Biochemist: The target is a YaeQ family protein from Pseudoalteromonas, and the sequence shown may be one domain of it. Target sequence: MAKPFVFKARLNVADLYHHANHQEVFTTALQKAETLEHFVLKLLGYCALSYEQSAHMNNMAEKQKPDVWLEDEQGYITVALYACPLELEEIVRFSKQFQKLVLLIKEDPEWFEAVKERLSYVENLSIFELESDFVNSLSSALSRSLHWDIVIEQNQISVSDKFEYYETHASKLI
The binder is a minibinder of 77 residues, and it serves as the first current lead. Starting binder sequence: QELEEELDEEELEGLSEEEKEELEELKEEMIEYAKEEFPEVREALKENPDEEQGRQMRRFLFRNIEEEGVDLDEVLQ

The two are predicted to dock like this:
């Protein structure tokens, strides 16, 4: 049985778009068959939604849960975030299931060109795209003791770890 | 100089036995993960050397092995 790769995470989030600053400290894991890219995007998606106290991250690879989500007071999921491109059928299904659906992806122009005409009709969908070099660099630079200083702006995300600084434009495709 | 070193040692002595064990278990988990993942990554990169996720995983494993001071021979078998 393959064991997950365990991280101790300290995330200092400066959300300049929502005017919220906070620190998150927790243990999380890269699951069997989870790519480093998905893990990084999931963490970034969590940081981007964590201005809300109801933000949750899927640490257990639960198939019935999004990668990151917000809940209302009753515990129903209001915003669902997926850290990967989804098949068109999945997007349509999830858009009917959740109040808001967000995709946070690495640049994938072939995927987007293939689906964009069909997605223009999904009114509760937002798609944010991050630059490939940024995602690839963070994916390769992960350490077991993960310390990020993250700055979130309307069109830009910056991450500093112990050794390097990374930044990307965050493009809203839809 | 000598006083600064004594202070740092006292700060480290503040760790509980559970915390020290947890730190060691995290290293052992990393080694086990790397032993299982490395052969798969090497095979994938032999088939397609430019495959992005395999290259990322290779760099990730090497980086974490190096940061922990682990002998690569222990991991590569």
How should the outcomes be read?

Structural biologist: Everything here is computed, not measured: the structures are predicted, and each change in binding reflects how a structure prediction model scores that variant's interface.

Biochemist: The first step makes three mutations in the binder: K27N in helix 2, and M57L and F60W in helix 3. What happens?

Structural biologist: The triple mutant is far less likely to bind, by the model, so the starting design remains the current lead. In that design, F60 sits among the target's F5, F7, L36 and L142, M57 lies on L36, and K27 has only slight contact with R144. The model finds no placement of the variant it trusts, so its new contacts can't be read. Tryptophan's extra bulk may crowd the greasy site around F60, though M57L changes the same region and the step can't separate them.

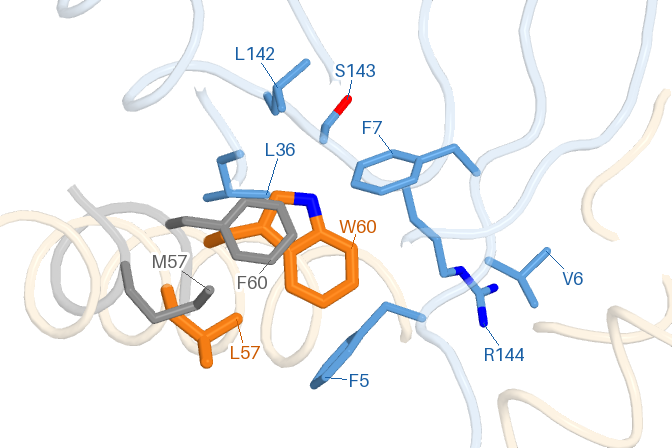
Close-up of F60W and M57L, with the old side chains in gray, the new ones in orange and the target's residues, including F5, F7, L36 and L142, in blue. Each close-up shows one of several predicted models, with close polar atoms joined by dashes; the text goes by what most predictions agree on, which may be fewer bonds.

Biochemist: The next step, on the same lead, combines E22R in helix 2 with E52R and E68V in helix 3. How does it fare?

Structural biologist: By the model, binding becomes far less likely, and the lead doesn't change. All three glutamates have polar partners: E22 forms a salt bridge with the target's K8, E52 hydrogen-bonds to N136, and E68 pairs with R144. No reliable pose comes back. A likely factor is charge, since arginine at 22 would face a lysine and valine at 68 can't pair with R144, but the three losses arrive together.

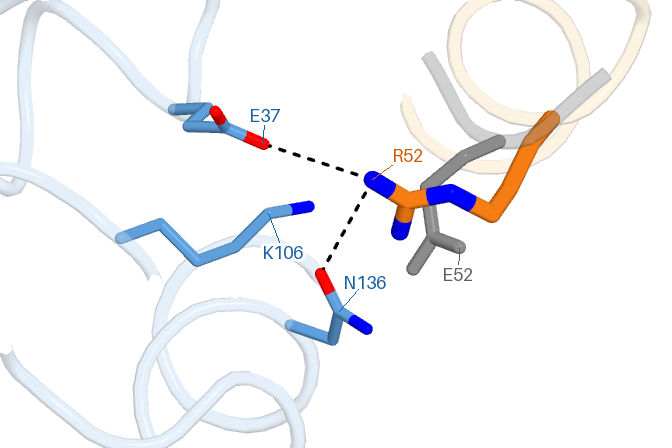
Close-up of E52R, with the target's E37, K106 and N136.

Biochemist: Now L26S and E36L, both in helix 2, with Q53E in helix 3. What does the model say?

Structural biologist: Far less likely to bind, so these mutations are dropped too. Before the change, L26 rests against the target's V6, Q53 lies on T35, and E36 has light contact with M1, A2 and K3. Afterward the model has no dependable pose to show. Serine is smaller and more polar than leucine, which probably weakens the contact with V6. How much each mutation matters is unknown.

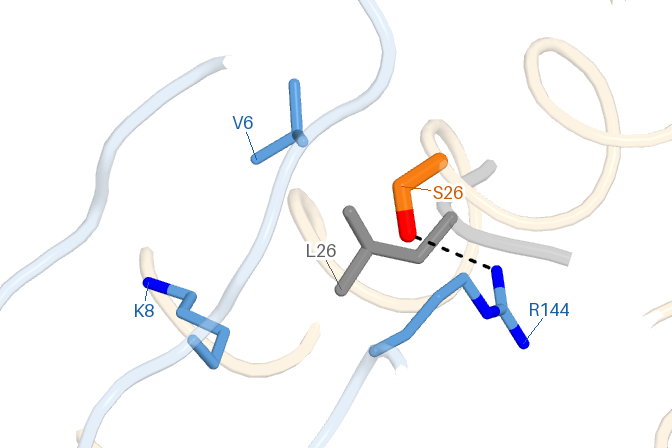
Close-up of L26S, with the target's V6, K8 and R144.

Biochemist: The following step puts K27Q and M30K in helix 2 and R59K in helix 3. What is the result?

Structural biologist: A variant that is far less likely to bind, by the model; the current lead is still the start. There, M30 sits on the target's F5, and R59 touches and hydrogen-bonds to S140. K27 again has little contact to lose. The variant's interface isn't predicted with any confidence. The suspect is M30K, which would set a charge against an aromatic ring, but this step alone doesn't clear R59K.

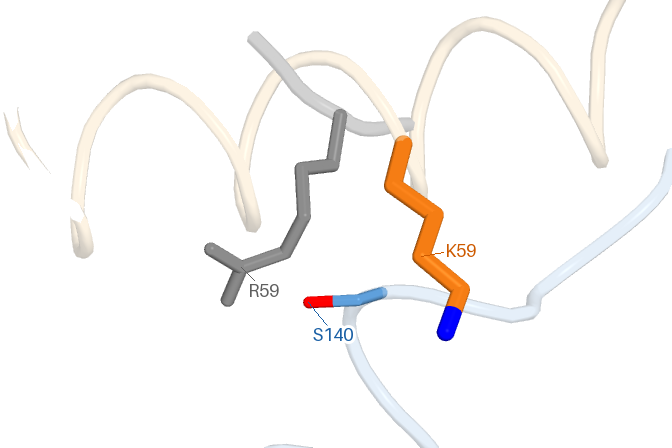
Close-up of R59K, laid onto the earlier design's pose, with the target's S140.

Biochemist: Next come three mutations in helix 3: Q56E, F60W and N64S. Where does that leave the design?

Structural biologist: Much less likely to bind in the model's view, and the lead holds. Q56 hydrogen-bonds to the target's N136 and lies on S139. N64 touches F5, and its side chain hydrogen-bonds to the backbone of L142 and R144. F60 fills the same greasy site as before. With no trustworthy pose, the new contacts are unknown. Serine is shorter than asparagine, so it may not keep both backbone bonds, but F60W and Q56E are equally open to blame.

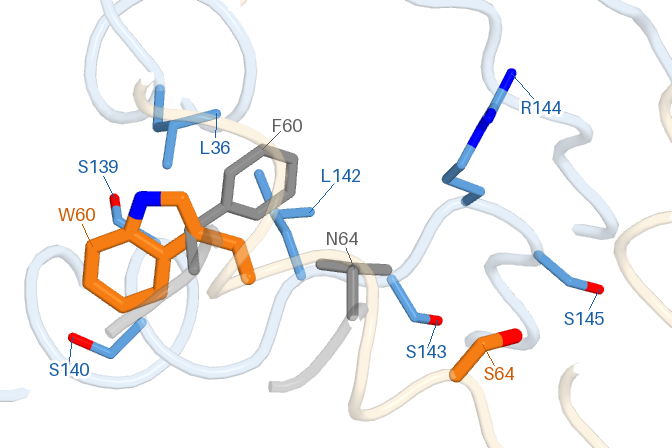
Close-up of F60W and N64S, with target residues including L36, S139, L142 and R144.

Biochemist: Then E22A in helix 2 joins E52S and N64P in helix 3. What changes?

Structural biologist: The predicted chance of binding falls sharply, and none of the three is kept. Alanine can't form E22's salt bridge with K8, serine is shorter than the glutamate that reaches N136, and proline has no side-chain amide to replace N64's bonds to the target's backbone. The model settles on no pose. Proline also tends to disrupt a helix, which may make N64P the most damaging of the three, though that isn't tested separately.

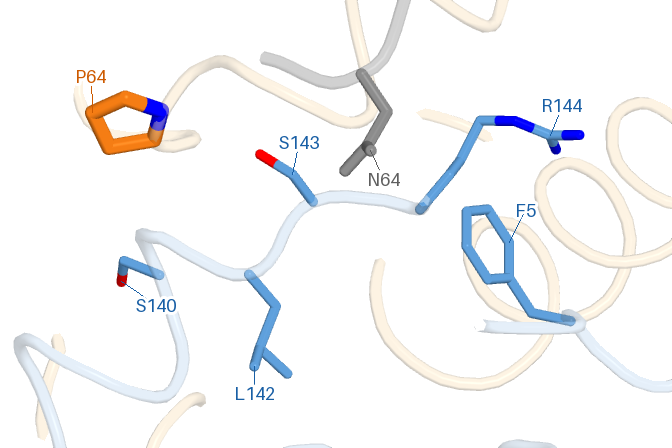
Close-up of N64P, laid onto the earlier design's pose, with the target's F5, S140, L142, S143 and R144.

Biochemist: The next step takes Y33L in helix 2 together with R63T and N64S in helix 3. How does the model rate it?

Structural biologist: As far less likely to bind, which leaves the starting design in the lead. Y33 lies against the target's P4 and F5, R63 against A141, and N64 holds the backbone of L142 and R144. No pose of the variant earns confidence. Leucine is greasy but not aromatic, so the loss of the ring beside F5 may count. Threonine is also much shorter than arginine, and the step doesn't rank these losses.

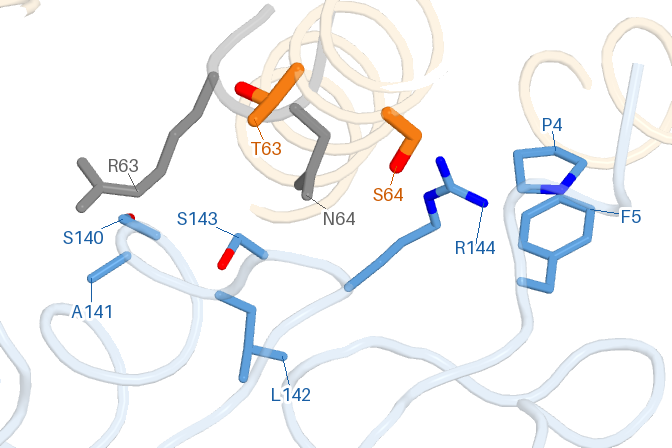
Close-up of N64S and R63T, with target residues including F5, A141, L142 and R144.

Biochemist: Position 33 changes again, now as Y33F, with Q53T and Q56N in helix 3. What comes out?

Structural biologist: This variant is far more likely to bind, by the model, and becomes the current lead, so F33, T53 and N56 carry forward. F33 keeps the contacts with P4 and F5. T53 still touches T35 and now reaches E37 as well. N56 keeps its hydrogen bond to N136, adds one to E37, and rests on both N136 and S139. R59 loses its hydrogen bond to S140. The added polar contacts with E37 may explain the gain, but the three mutations share the credit.

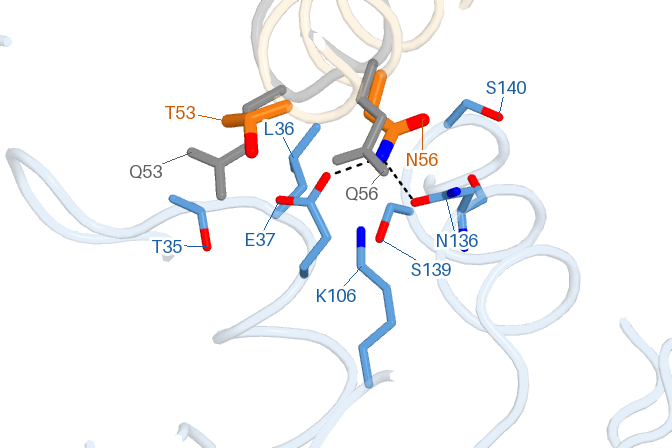
Close-up of Q56N and Q53T, with target residues including T35, E37, N136 and S139.

Biochemist: On that new lead, the next step tries Q1K and E4M in the N-terminal loop and F33I in helix 2. Does the prediction move?

Structural biologist: Yes, a long way down: the variant is far less likely to bind, and F33 stays. Neither loop residue has a steady target contact in the lead, whereas F33 lies on P4 and F5. The model offers no pose worth reading. Isoleucine is greasy but lacks an aromatic ring, so F33I is the likelier cause, without being proven.

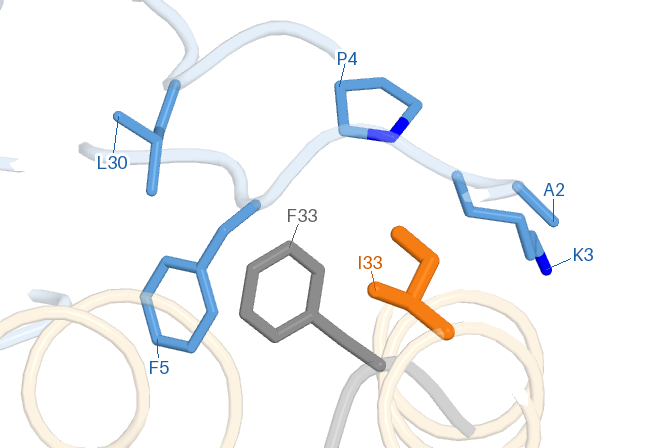
Close-up of F33I, laid onto the earlier design's pose, with the target's A2, K3, P4, F5 and L30.

Biochemist: Now E4N in the loop, E36D in helix 2 and N56D in helix 3. What does this do?

Structural biologist: It makes binding far less likely, by the model, and the lead is kept. This time there is a pose to examine, and it has shifted. D56 loses the hydrogen bonds to E37 and N136 and has only a slight contact with L36. D36 keeps just a light touch on A2 and K32, E67 loses its hydrogen bond to S143, and position 4 is free of the target throughout. Aspartate is negatively charged, like E37, so repulsion there may contribute.

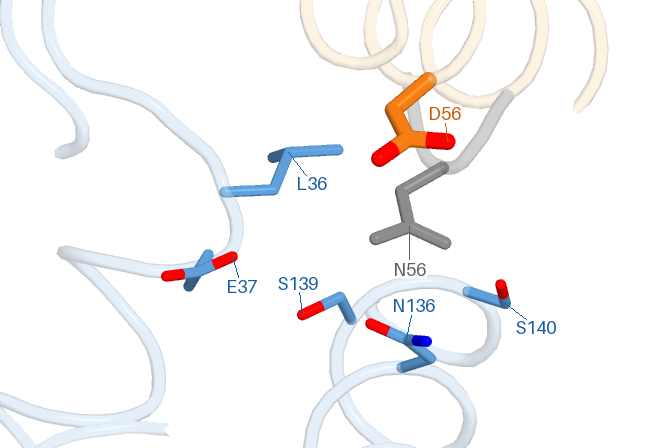
Close-up of N56D, with the target's L36, E37, N136, S139 and S140.

Biochemist: The next step returns two positions to their original residues, F33Y and N56Q, and adds R58K in helix 3. What is the verdict?

Structural biologist: Far less likely to bind, so F33 and N56 remain in the lead. Y33 still touches F5 but not P4. Q56 keeps N136 and S139 but gives up the hydrogen bond to E37. E52 also loses its salt bridge with K106 and its hydrogen bond to N136. Residue 58 has no steady contact either way, so the loss probably lies with the two reversions, which can't be told apart.

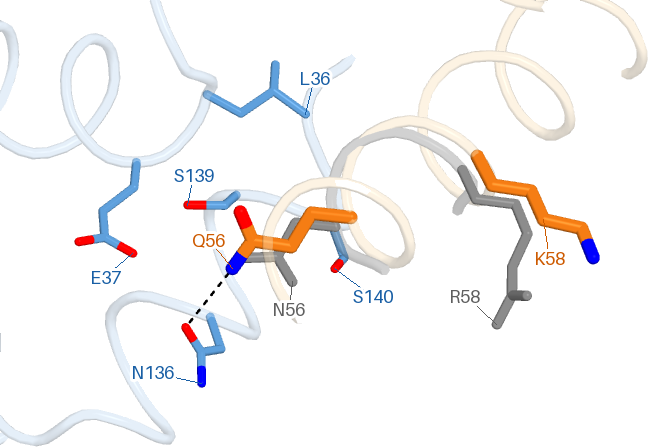
Close-up of N56Q and R58K, with the target's L36, E37, N136, S139 and S140.

Biochemist: N56Q comes up once more, this time with E4R in the loop and F60K in helix 3. How does that turn out?

Structural biologist: Badly, by the model: binding is far less likely and the lead is unchanged. The pose can't be trusted, so only the old contacts are informative. F60 is still surrounded by F5, F7, L36 and L142, and a charged lysine is a poor match for such greasy neighbors. N56Q may add to the damage, while E4 has no steady contact to lose.

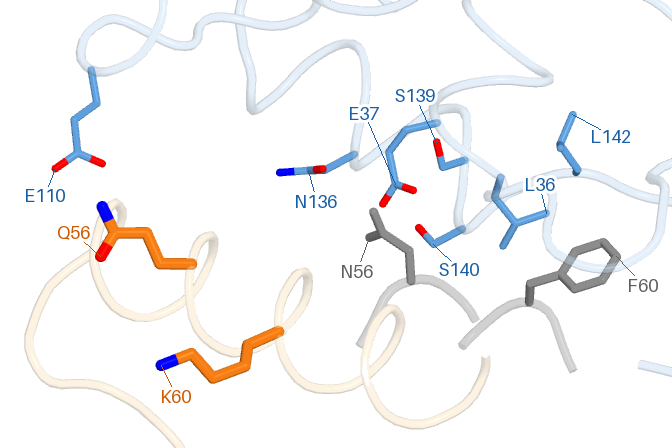
Close-up of F60K and N56Q, laid onto the earlier design's pose, with target residues including L36, E37, N136 and L142.

Biochemist: Next are E2D in the loop, and E52D and R59K in helix 3. What do they do to the lead?

Structural biologist: They make it more likely to bind, by the model, and all three are carried forward. D52 keeps the salt bridge with K106 and the hydrogen bond to N136, and now lies on N136 too. K59 still rests on S140, and residue 2 has no steady contact before or after. Elsewhere the trades go both ways: L26 moves from V6 to R144, T53 gains a hydrogen bond to E37, F33 leaves P4, and N64 leaves F5. Keeping the charge at 52 and 59 fits the result, but neither mutation can be given the credit alone.

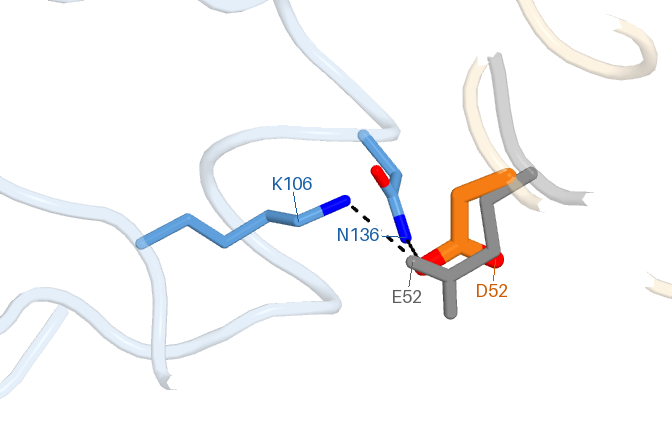
Close-up of E52D, with the target's K106 and N136.

Biochemist: On this newer lead, the next step is E4M and D8T in the loop, with E68Q in helix 3. Where does it land?

Structural biologist: Below the lead: the variant is less likely to bind, though the drop is not as steep as many here. Positions 4 and 8 have no steady contact before or after. E68 has a salt bridge with R144, while Q68 makes only slight contact with it. Glutamine has no charge to pair with the arginine, so E68Q is the probable cause.

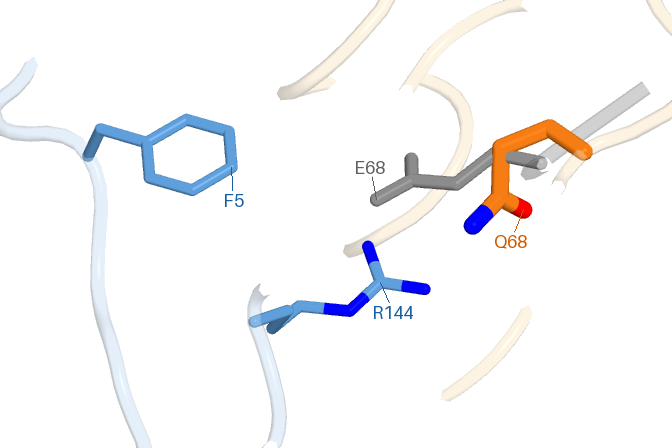
Close-up of E68Q, with the target's F5 and R144.

Biochemist: The next three are F33P in helix 2, and D52A and M57E in helix 3. What follows?

Structural biologist: The variant is far less likely to bind, by the model, and the lead keeps F33, D52 and M57. In the lead, F33 sits on F5 and L30, D52 bonds to K106 and N136, and M57 covers L36. The prediction gives no firm pose. Each mutation looks unfavorable: proline can break a helix, alanine can't form a salt bridge, and glutamate puts a charge on a greasy leucine. Their shares of the loss are unknown.

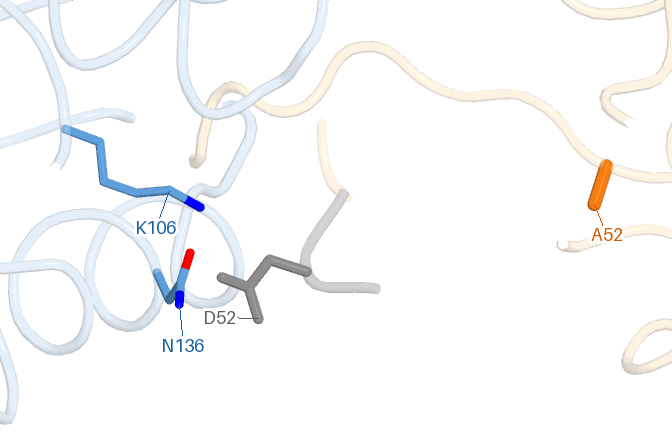
Close-up of D52A, laid onto the earlier design's pose, with the target's K106 and N136.

Biochemist: Then E5A in the loop, M30L in helix 2 and I65M in helix 3. Is there any effect?

Structural biologist: Almost none: the variant is about as likely to bind as the lead, which stays in place. L30 rests on F5 just as M30 does, and positions 5 and 65 have no steady contact before or after. Leucine and methionine are both greasy and similar in size, which fits the flat result.

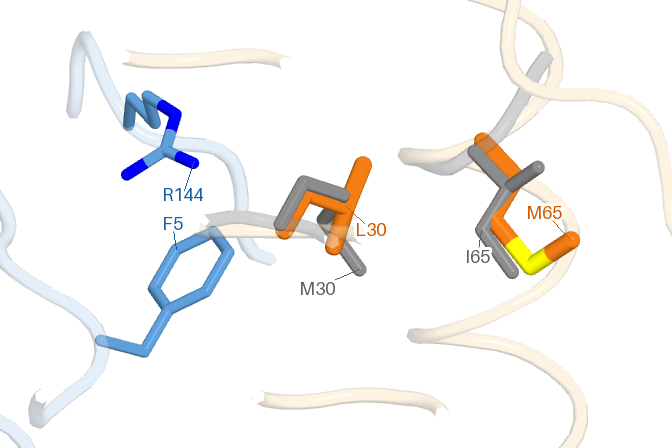
Close-up of M30L and I65M, with the target's F5 and R144.

Biochemist: Next, L26F and E36R in helix 2, with F60Y in helix 3. What does the model predict?

Structural biologist: Binding that is far less likely, so all three are left out. L26 touches R144 and hydrogen-bonds to it through its own backbone, E36 has a salt bridge with K32 and lies on A2, and F60 keeps its greasy site. No confident arrangement replaces these. Arginine at 36 would face K32 with a like charge, and tyrosine would bring a polar hydroxyl to F60's surroundings. Either could hurt, as could the larger ring at 26.

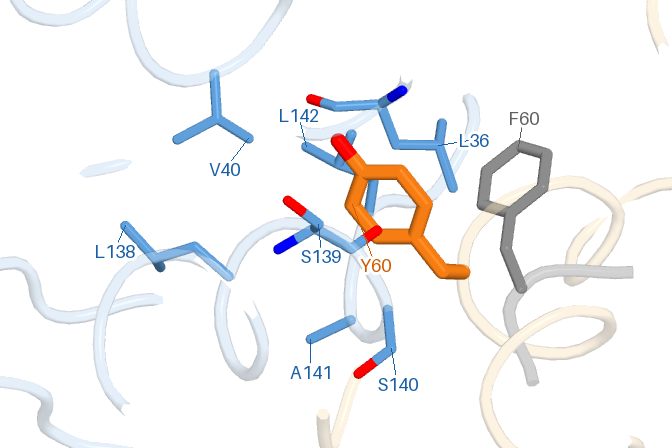
Close-up of F60Y, laid onto the earlier design's pose, with target residues including L36, S139, A141 and L142.

Biochemist: And E29Y in helix 2, with R63E and E67D in helix 3?

Structural biologist: That combination is far less likely to bind, by the model, and the lead stands. E29 has a salt bridge with R144. R63 lies on A141, and its side chain hydrogen-bonds to the backbone of S140, A141 and L142. E67 has only a faint contact with S143. The variant's pose is too uncertain to interpret. Tyrosine can't replace the charge pairing at 29, and glutamate is shorter than arginine and opposite in charge, so both are plausible causes.

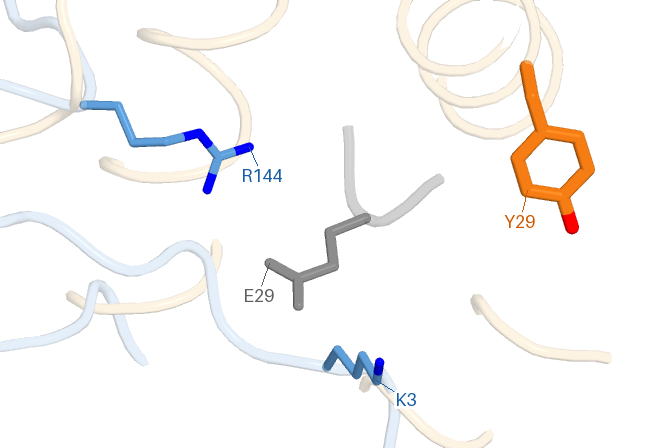
Close-up of E29Y, laid onto the earlier design's pose, with the target's K3 and R144.

Biochemist: That was the last step. Which design ends up best?

Structural biologist: The one with E2D, Y33F, E52D, Q53T, Q56N and R59K. By the model it is far more likely to bind than the start, with a confidently predicted interface, though whether it binds in reality is unknown. Final binder sequence: QDLEEELDEEELEGLSEEEKEELEELKEEMIEFAKEEFPEVREALKENPDEDTGRNMRKFLFRNIEEEGVDLDEVLQ

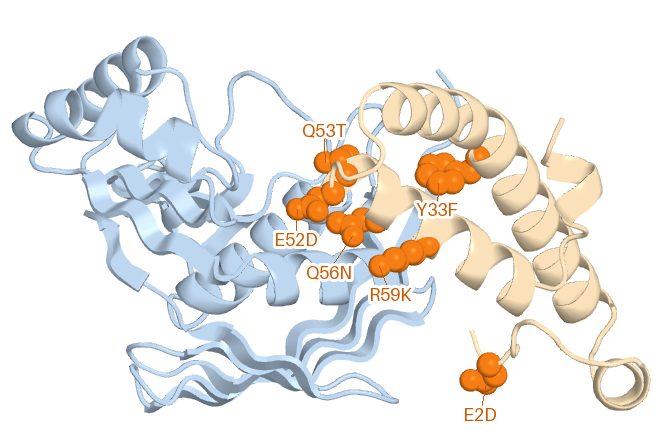
The whole final complex, with the target in pale blue, the binder in pale orange and the side chains that differ from the start as orange spheres.

Biochemist: So what does this target want from a binder?

Structural biologist: The predictions favor two helices with a greasy center and polar contacts around it. F60 belongs among F5, F7, L36 and L142; tryptophan, tyrosine and lysine there all came in losing combinations. F33 suits F5 and L30, and leucine, isoleucine and proline fared badly in company. Position 30 needs a greasy side chain on F5, either methionine or leucine, and M57 is best left on L36.

Biochemist: And the polar positions?

Structural biologist: N56 is favored for reaching both E37 and N136; glutamine gives up E37, and the acids tried there did poorly. T53 supports it beside T35 and E37. An acid at 52 suits K106 and N136, with aspartate in the best design. E29 and E68 pair with R144, and E36 with K32. R63 and N64 hold the backbone near L142, so their replacements are risky, while lysine works at 59 beside S140. The things to avoid are charge on the greasy patch, lost or reversed salt bridges, and proline within the helices. Most of these mutations were tested in groups, so each lesson is a strong hint at best, not an isolated effect.